A tryptophan sits on the β-sheet face of the iron donor protein CyaY from Myxococcia, offering a broad aromatic surface among small, polar and charged neighbours. An 86-residue minibinder is modelled against this face. All structures and outcomes here are computed from predictions of the interface, and none is measured.

Target sequence: MEEKVYRQLVDQAFARIDAAFEDADPDLAESALSQGTLTVTFNNRLRLIISPQTPVRQIWVAFRDRAWHLDHQADTGSWVDDRGQGVELYRLVEQLAHEQAGLQIRV

Starting binder: METVREKIENNPDLLQALFMVLLAMGYLEFDPKKKYTADDILDTIVDMSEEQIEKAMDFIKENFGEYLGFDDETLELLLEYKRENQ

The two are predicted to dock like this:
């Protein structure tokens, strides 16, 4: 995958996630982008960290004691973990927002 | 011999993993207007307990270690840095 194409796909993914929190109650969760890293802060003070990893063309996600390495799936437009556990980026964000803040969002 | 600062500065993926993990665990403060560097990582390490450093590095090793070339030498260098800069 060309680096410019990868960066465009990452920008689209991050914009999509950021937009989902823009419509949400900011007292429950807020997203912010800094230095290419997207951080979602929940009202319990836990943070979801989403970052590009350009050399491997992945998105890396960290939350508490968990981490995921996500590959882009061109046929679905999704980002799926490389460990075969079926974890998908947008569903993970929805799940964590609900679990941590009681927030019902659609990414 | 490579210092821990040089290890972090010469390996952007390690810097990124440290940044992500220290933010997620709450040891590094999030400021969307701040530009984070190796100095920010090392200052955070100095303020952490050795147990906290070991726990964070175990997490990196388990989740990112083979990709990053992370090893016990890097942990020892971080602990040495903390002890020398308190």

That tryptophan is the target's Trp60. At the start, the binder reaches it with Met20 from helix 2 and with Phe64 and Tyr67 from helix 4, while the loop after helix 2 runs past target residues 32 to 35. Every substitution is in the binder. Each mutant is built on the best design so far, the incumbent, and compared with it.

Phe19→Tyr, Leu23→Phe and Met25→Glu together make a mutant that is less likely to bind, by the model. All lie in helix 2. Phe19 rests on the target's Thr37, Leu23 lies against its Ile49, and Met25 only grazes its Arg64. The mutant has no reliable placement on the target. Larger side chains at 19 and 23 may crowd the sheet, but their effects cannot be separated from that of the new charge.

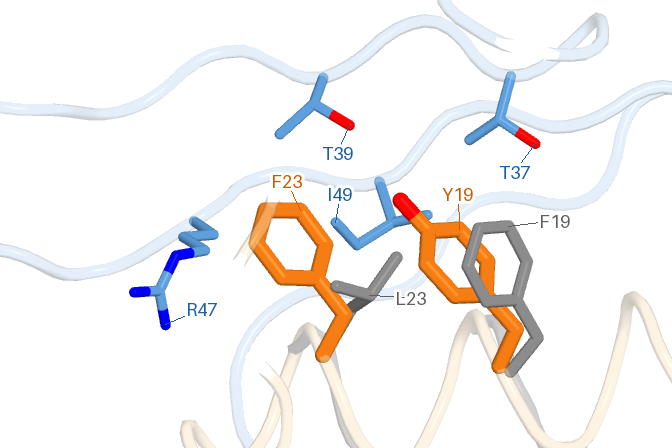
Leu23→Phe and Phe19→Tyr near target Thr37, Thr39, Arg47 and Ile49, with old side chains in gray, new ones in orange and target residues in blue. Throughout, dashed lines are the polar contacts of just the one model drawn; the text counts only contacts that most of the models share.

With Gln16→Lys and Asn63→Asp, the model rates binding more likely, and this mutant becomes the incumbent. In helix 2, Lys16 keeps the glutamine's hydrogen bond to target Ser51 and exchanges the one to Thr37 for one to the backbone of Pro52. In helix 4, Asp63 retains the asparagine's contacts with target Ala67 and His69 and adds a salt bridge to Arg83. Binder Tyr67 also gains a hydrogen bond to target Asp82. The charge pair is a plausible source of the gain, though neither substitution is tested alone.

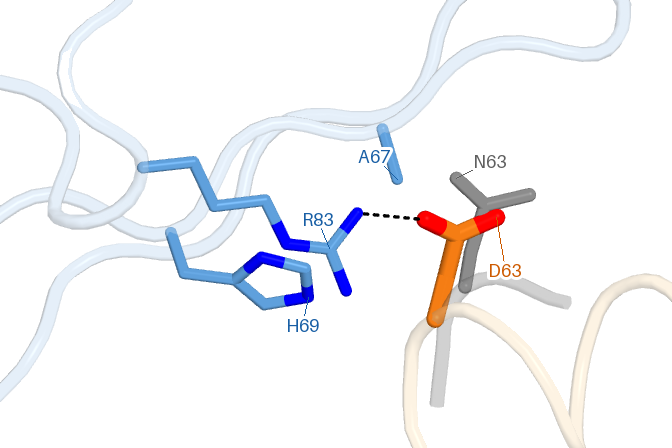
Asn63→Asp with target Ala67, His69 and Arg83.

Leu28→Glu leaves the binder far less likely to bind in the prediction. This loop residue hydrogen-bonds to target Arg47 through its backbone, before and after. The losses come elsewhere: binder Lys16, Phe19 and Phe30 lose contact with target Ser51, Thr37 and Arg47, respectively. The leucine may brace the loop against the binder's own body, a job poorly suited to a carboxylate.

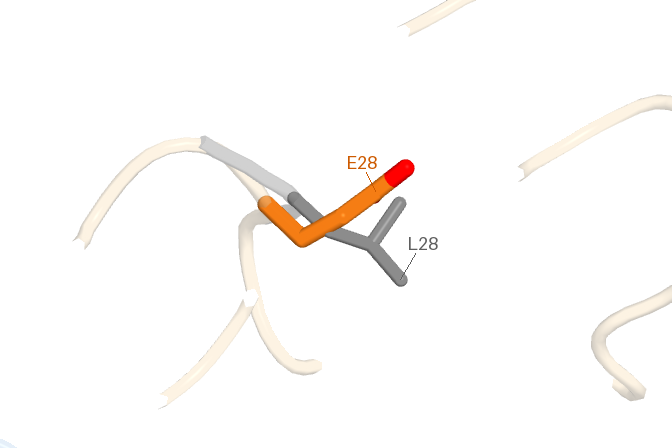
Leu28→Glu, with no target residue close enough to be drawn.

The mutant carrying Phe30→Tyr, Met57→Lys and Glu62→Lys is more likely to bind, by the model, and takes over as incumbent. In the loop, Tyr30 stays on target Thr39 but gives up the phenylalanine's contacts with Ala32 and Arg47. In helix 4, position 57 has no lasting contact either way. Glu62's backbone bond to target Arg83 gives way to a bond from the Lys62 side chain to the backbone of target Asp65. Binder Asp13 also gains a bond to target Gln53, and Met20 reaches target Ala62. No single substitution can be credited.

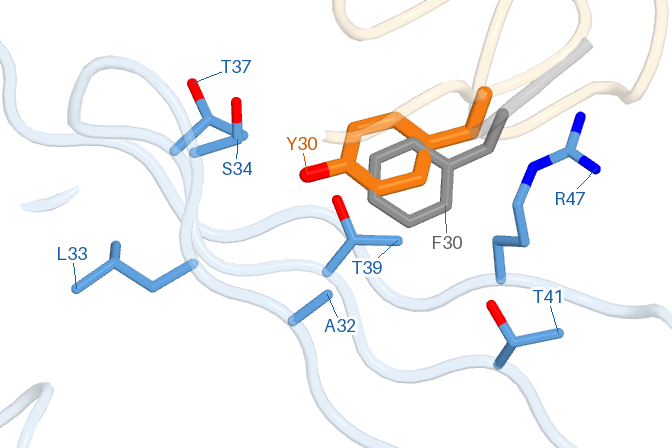
Phe30→Tyr among target Ala32, Ser34, Thr37, Thr39 and Arg47.

Ala24→Arg with Phe64→Tyr is predicted to be much less likely to bind, and the model cannot place it with confidence. In the incumbent, Ala24 of helix 2 fits against target Ala62 and Phe63, and Phe64 of helix 4 lies on target Trp60 and Ala67. An arginine probably cannot fit where a methyl group sits, and the tyrosine may bring a hydroxyl into a nonpolar contact.

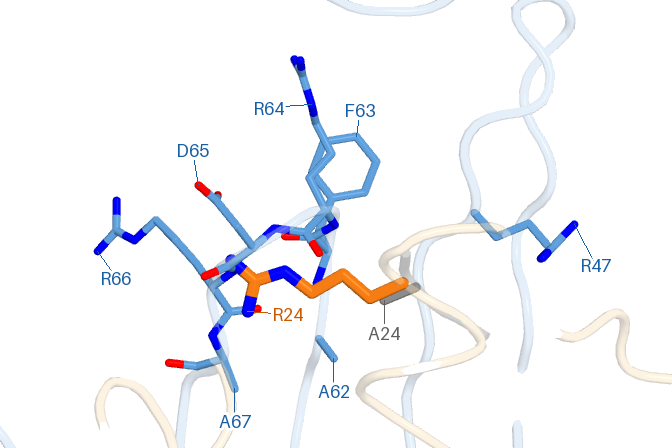
Ala24→Arg, laid onto the incumbent's pose, with target Arg47 and residues Ala62 to Ala67.

Pairing Met25→Phe with Phe59→Tyr also makes binding far less likely, by the model. Met25 is at the fringe of the interface, whereas Phe59 of helix 4 covers the target's turn from Arg64 to Ala67. No dependable pose emerges, so the contacts cannot show whether the new ring at 25 or the hydroxyl at 59 does more harm.

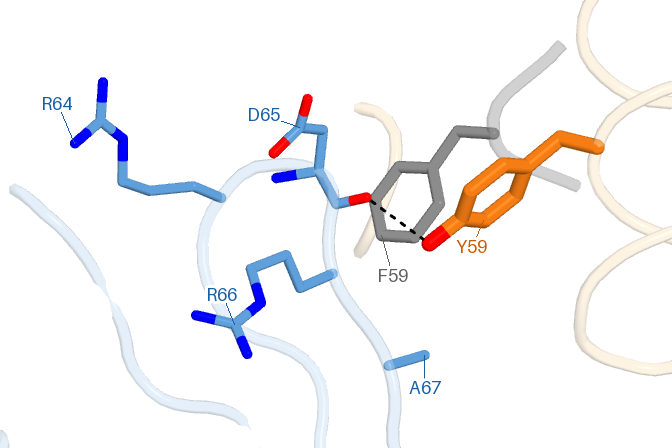
Phe59→Tyr beside target Arg64, Asp65, Arg66 and Ala67.

Glu29→Leu, on its own, lowers the predicted likelihood of binding. The glutamate, in the loop, only brushes target Arg47, and the leucine makes no consistent contact. A loose attraction between opposite charges may be lost, but the contacts explain little here.

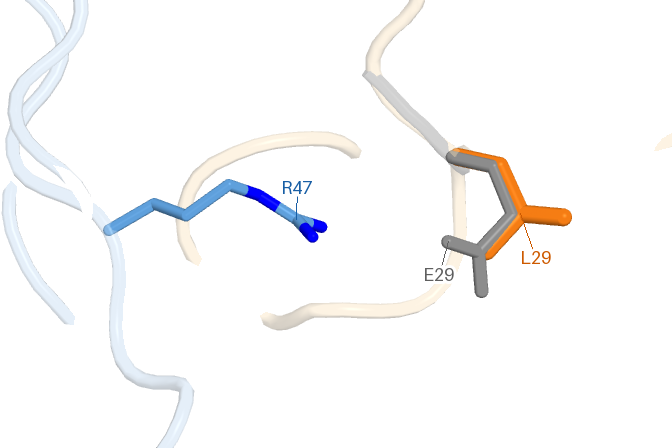
Glu29→Leu near target Arg47.

Phe59→Gln, Asp63→Ile and Tyr67→Ser give a mutant that the model finds far less likely to bind. Its position on the target is uncertain. The substitutions remove the ring on the target's Arg64–Ala67 turn, the carboxylate paired with its Arg83, and the tyrosine that touches its Trp60 and His69 and bonds to Asp82. Stripping so much from the binding face of helix 4 probably accounts for the drop.

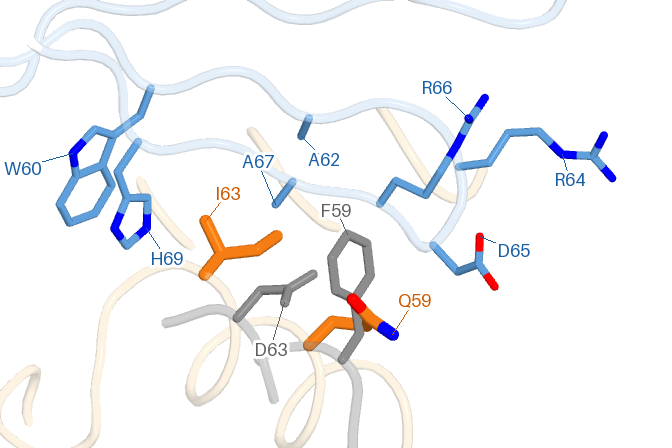
Asp63→Ile and Phe59→Gln with target Trp60, Ala62, Arg64 to Ala67 and His69.

Combined with Lys62→Asn, Phe59→Tyr is less likely to bind than the incumbent, by the model. Tyr59 forms hydrogen bonds to the backbone of target Arg64 and Arg66 but loses the phenylalanine's contact with Ala67. Asn62 drops the bond to target Asp65, and binder Asp63 loses its bond to the backbone of target Ala67. The new bonds apparently do not repay these losses. Because a tyrosine at 59 can still dock, Met25→Phe looks more suspect in the earlier pairing.

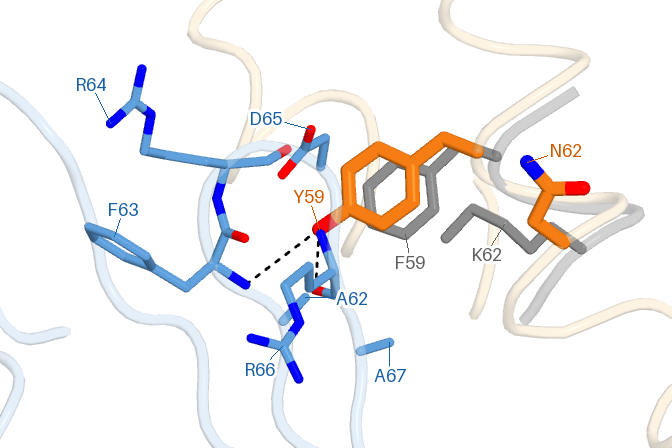
Phe59→Tyr and Lys62→Asn beside target residues Ala62 to Ala67.

Binding becomes much less likely in the model with Met20→Gln, Leu28→Ile and Tyr67→Phe, and no trustworthy pose remains. Met20 lies at the centre of the site, across target Ile49, Ser51, Trp60, Val61 and Ala62, where a polar amide should be a poor replacement. The mutant also alters the loop leucine and removes the hydroxyl that bonds to target Asp82, so the cause may be shared.

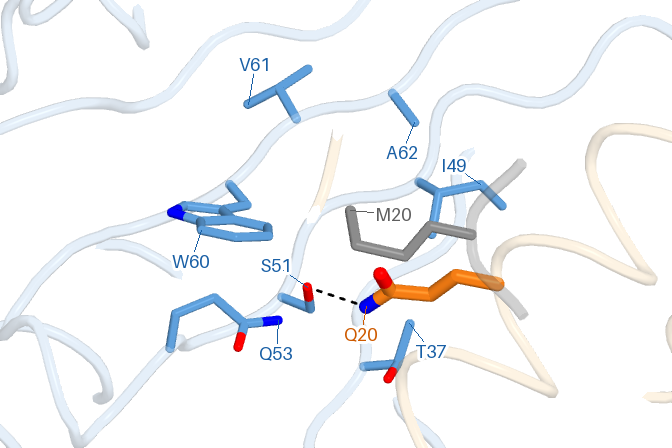
Met20→Gln among target Thr37, Ile49, Ser51, Gln53, Trp60, Val61 and Ala62.

The model scores Leu23→Ile, Lys35→Thr and Asp63→Met together as far less likely to bind, and does not settle on a placement. In the incumbent, Leu23 touches target Ile49, Lys35 in the loop leans on target Gln35, and Asp63 pairs with target Arg83. Methionine cannot form that salt bridge, and a β-branched isoleucine may fit helix 2 less well.

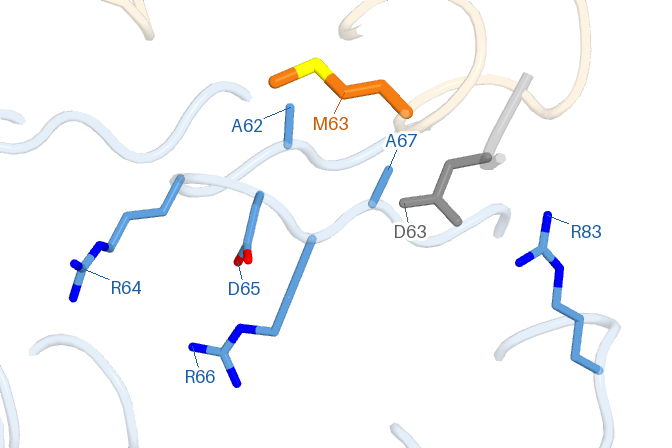
Asp63→Met with target Ala62, Arg64 to Ala67 and Arg83.

A mutant with Asp13→Lys, Lys16→Phe and Phe59→Val is less likely to bind, by the model. In helix 2, Lys13 loses the aspartate's bond to target Gln53. Phe16 lies against target Ser51 and Trp60 but cannot make the lysine's hydrogen bonds to Ser51, Pro52 and Gln53. Val59 reaches only Asp65 of the target's turn. The added aromatic contact seems insufficient to offset the lost bonds and thinner coverage.

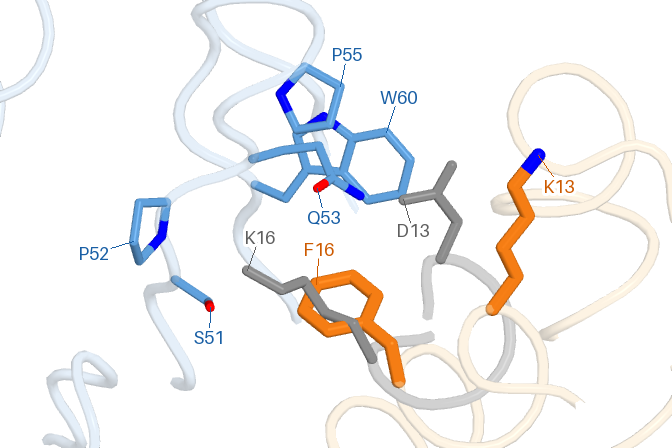
Lys16→Phe and Asp13→Lys near target Ser51, Pro52, Gln53, Pro55 and Trp60.

Lys62→His leaves the predicted likelihood of binding about the same, and the incumbent stays. The lysine's bond to the backbone of target Asp65 disappears, and the backbone of His62 bonds to target Arg83. This suggests that the lysine's bond is replaceable.

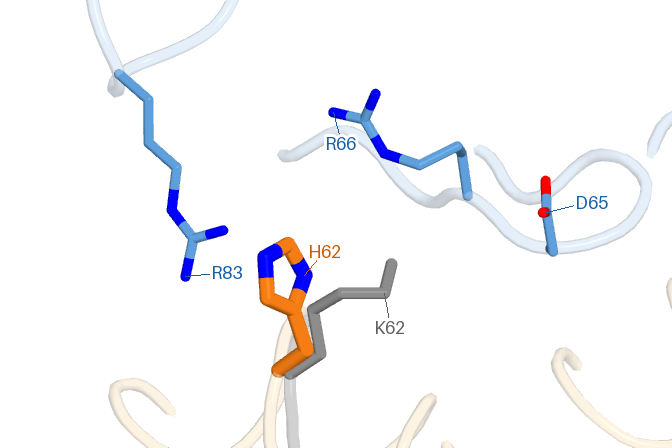
Lys62→His with target Asp65, Arg66 and Arg83.

Ala24→Glu and Lys34→Thr make the mutant much less likely to bind, by the model, with no well-defined pose. Lys34, in the loop, bonds to target Gln35 through its backbone, which threonine could in principle also do. Ala24, against target Ala62 and Phe63, is the likelier problem. Long side chains of either charge there accompany a lost pose, which points to limited room, although neither is tested alone.

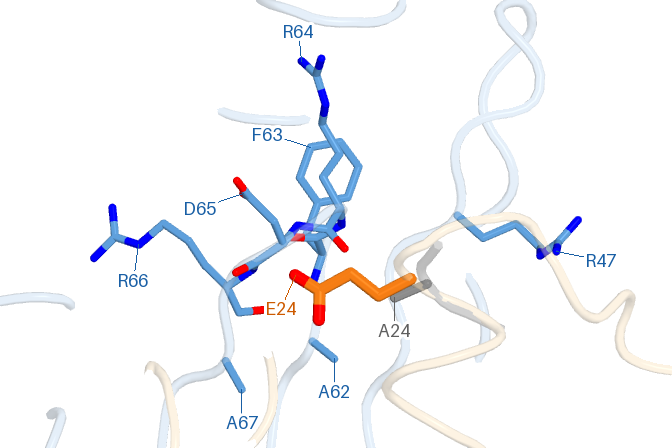
Ala24→Glu, laid onto the incumbent's pose, with target Arg47 and residues Ala62 to Ala67.

Lys62→Ile yields a mutant that is more likely to bind, by the model, and it replaces the incumbent. The bond to target Asp65 again gives way to a backbone bond to Arg83. Histidine makes that bond without a gain, so it cannot be the whole explanation. Elsewhere, binder Tyr30 and Pro32 settle onto target Ala32 and Lys16 onto target Gln53, while Asp13 and Lys34 lose their bonds. The benefit may be indirect, through a small shift in how the binder sits.

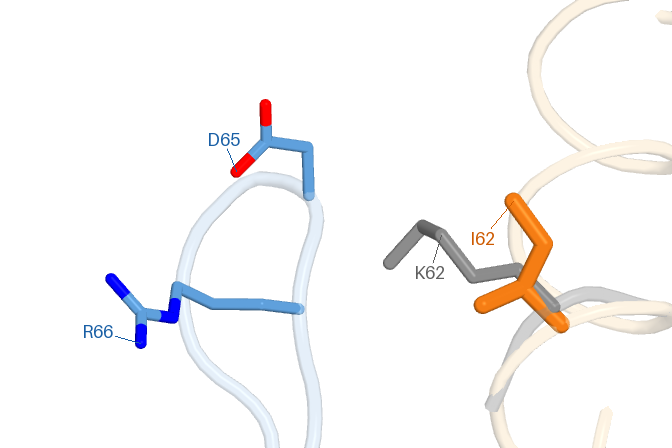
Lys62→Ile beside target Asp65 and Arg66.

With Gly26→Pro, predicted binding is far less likely. The glycine, just past helix 2, skims target Arg47, and the proline only skims Leu46 and Arg47. Binder Ala24 gains a backbone bond with target Arg64, but Lys16 leaves target Gln53 and Phe19 leaves target Thr37. Proline cannot adopt many of glycine's backbone angles, so it may distort the turn and displace the helix.

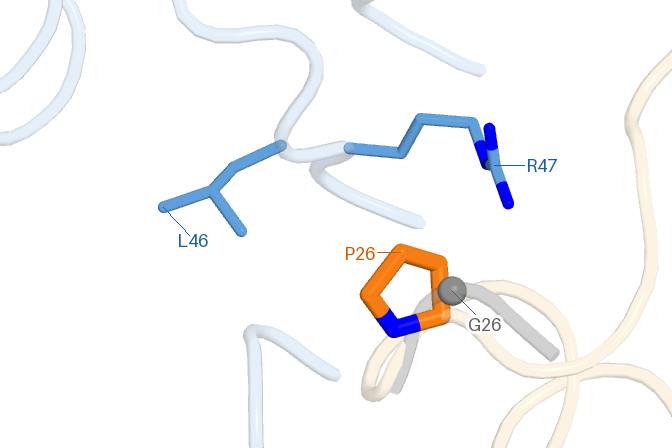
Gly26→Pro near target Leu46 and Arg47.

Phe19→Thr plus Asp63→Lys is much less likely to bind, according to the model, which finds no convincing placement. Threonine offers far less surface than the ring that lies on target Thr37. Lysine puts a positive charge where the aspartate pairs with target Arg83, probably turning attraction into repulsion. Either could contribute.

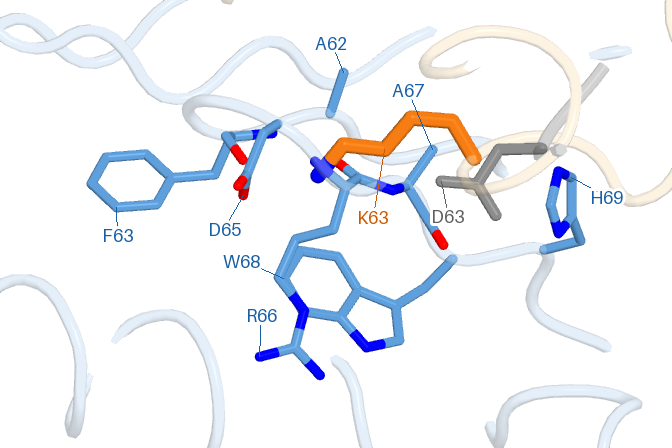
Asp63→Lys, laid onto the incumbent's pose, with target Ala62, Phe63 and Asp65 to His69.

Pro12→Glu, Asp63→Asn and Tyr67→Phe together leave binding far less likely, by the model. Position 12, in helix 2, makes no lasting contact in either form. Asn63 still touches target Ala67 and His69 but loses the Arg83 salt bridge and the bond to Ala67's backbone. Phe67 stays on target Trp60 and His69 but lacks the tyrosine's hydrogen bonds to His69 and Asp82. Some contacts from helix 2 and the loop go too. With side-chain shapes at 63 and 67 nearly unchanged, the result suggests that their polar groups matter.

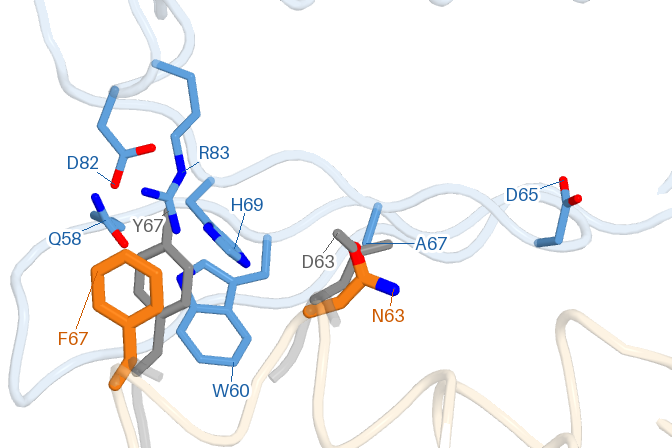
Tyr67→Phe and Asp63→Asn with target Trp60, Ala67, His69, Asp82 and Arg83.

The model finds Phe64→Trp less likely to bind. The indole touches target Trp60 and Ala67 just as the phenyl ring does. Binder Asp63 gains packing against target His69, but Lys16 loses target Gln53 and Met20 loses target Val61. The larger ring may nudge helix 2 away from the sheet.

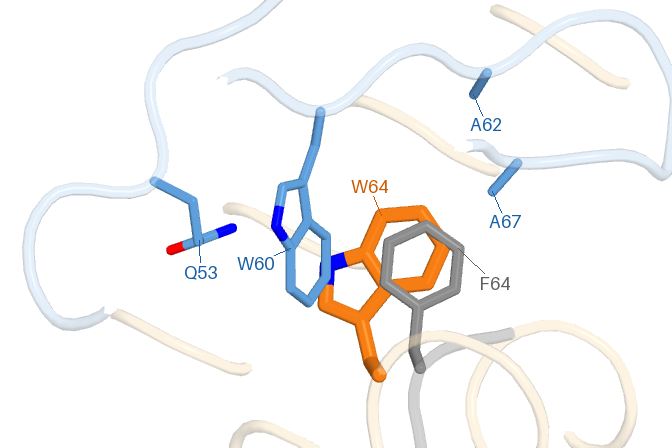
Phe64→Trp with target Gln53, Trp60, Ala62 and Ala67.

The best design overall is the incumbent carrying Gln16→Lys, Phe30→Tyr, Met57→Lys, Glu62→Ile (by way of lysine) and Asn63→Asp. By the model, it is far more likely to bind than the starting design, and its interface is predicted with confidence.

Final binder: METVREKIENNPDLLKALFMVLLAMGYLEYDPKKKYTADDILDTIVDMSEEQIEKAKDFIKIDFGEYLGFDDETLELLLEYKRENQ

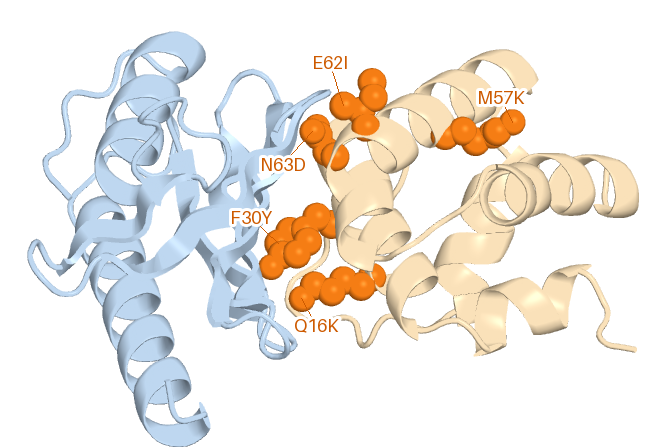
The whole final complex, with the target in pale blue, the binder in pale orange and side chains that differ from the start as orange spheres.

For this target, the predictions favor a closely fitted nonpolar centre. Binder Met20, Phe64, Tyr67 and Leu68 gather around target Trp60, Phe19 and Leu23 cover target Thr37 and Ile49, and a small Ala24 sits against target Ala62 and Phe63. Phe59 spreads over target Asp65 to Ala67.

Around that centre, they favor matched polar groups: an aspartate at binder position 63 for target Arg83, a tyrosine hydroxyl at 67 for target His69 and Asp82, and a hydrogen-bond donor such as lysine at 16 for target Pro52 and Gln53. Isoleucine does best of the residues tried at 62. The binder's loop fares best with Gly26, Leu28 and Glu29 retained, and its Tyr30 and Pro32 lie on target Ala32.

Single substitutions argue against proline at 26, glutamate at 28, leucine at 29 and tryptophan at 64. Combined substitutions argue, less directly, against long charged side chains at 24, a polar residue at 20, shrinking the rings at 19 and 59, and removing the charge at 63 or the hydroxyl at 67.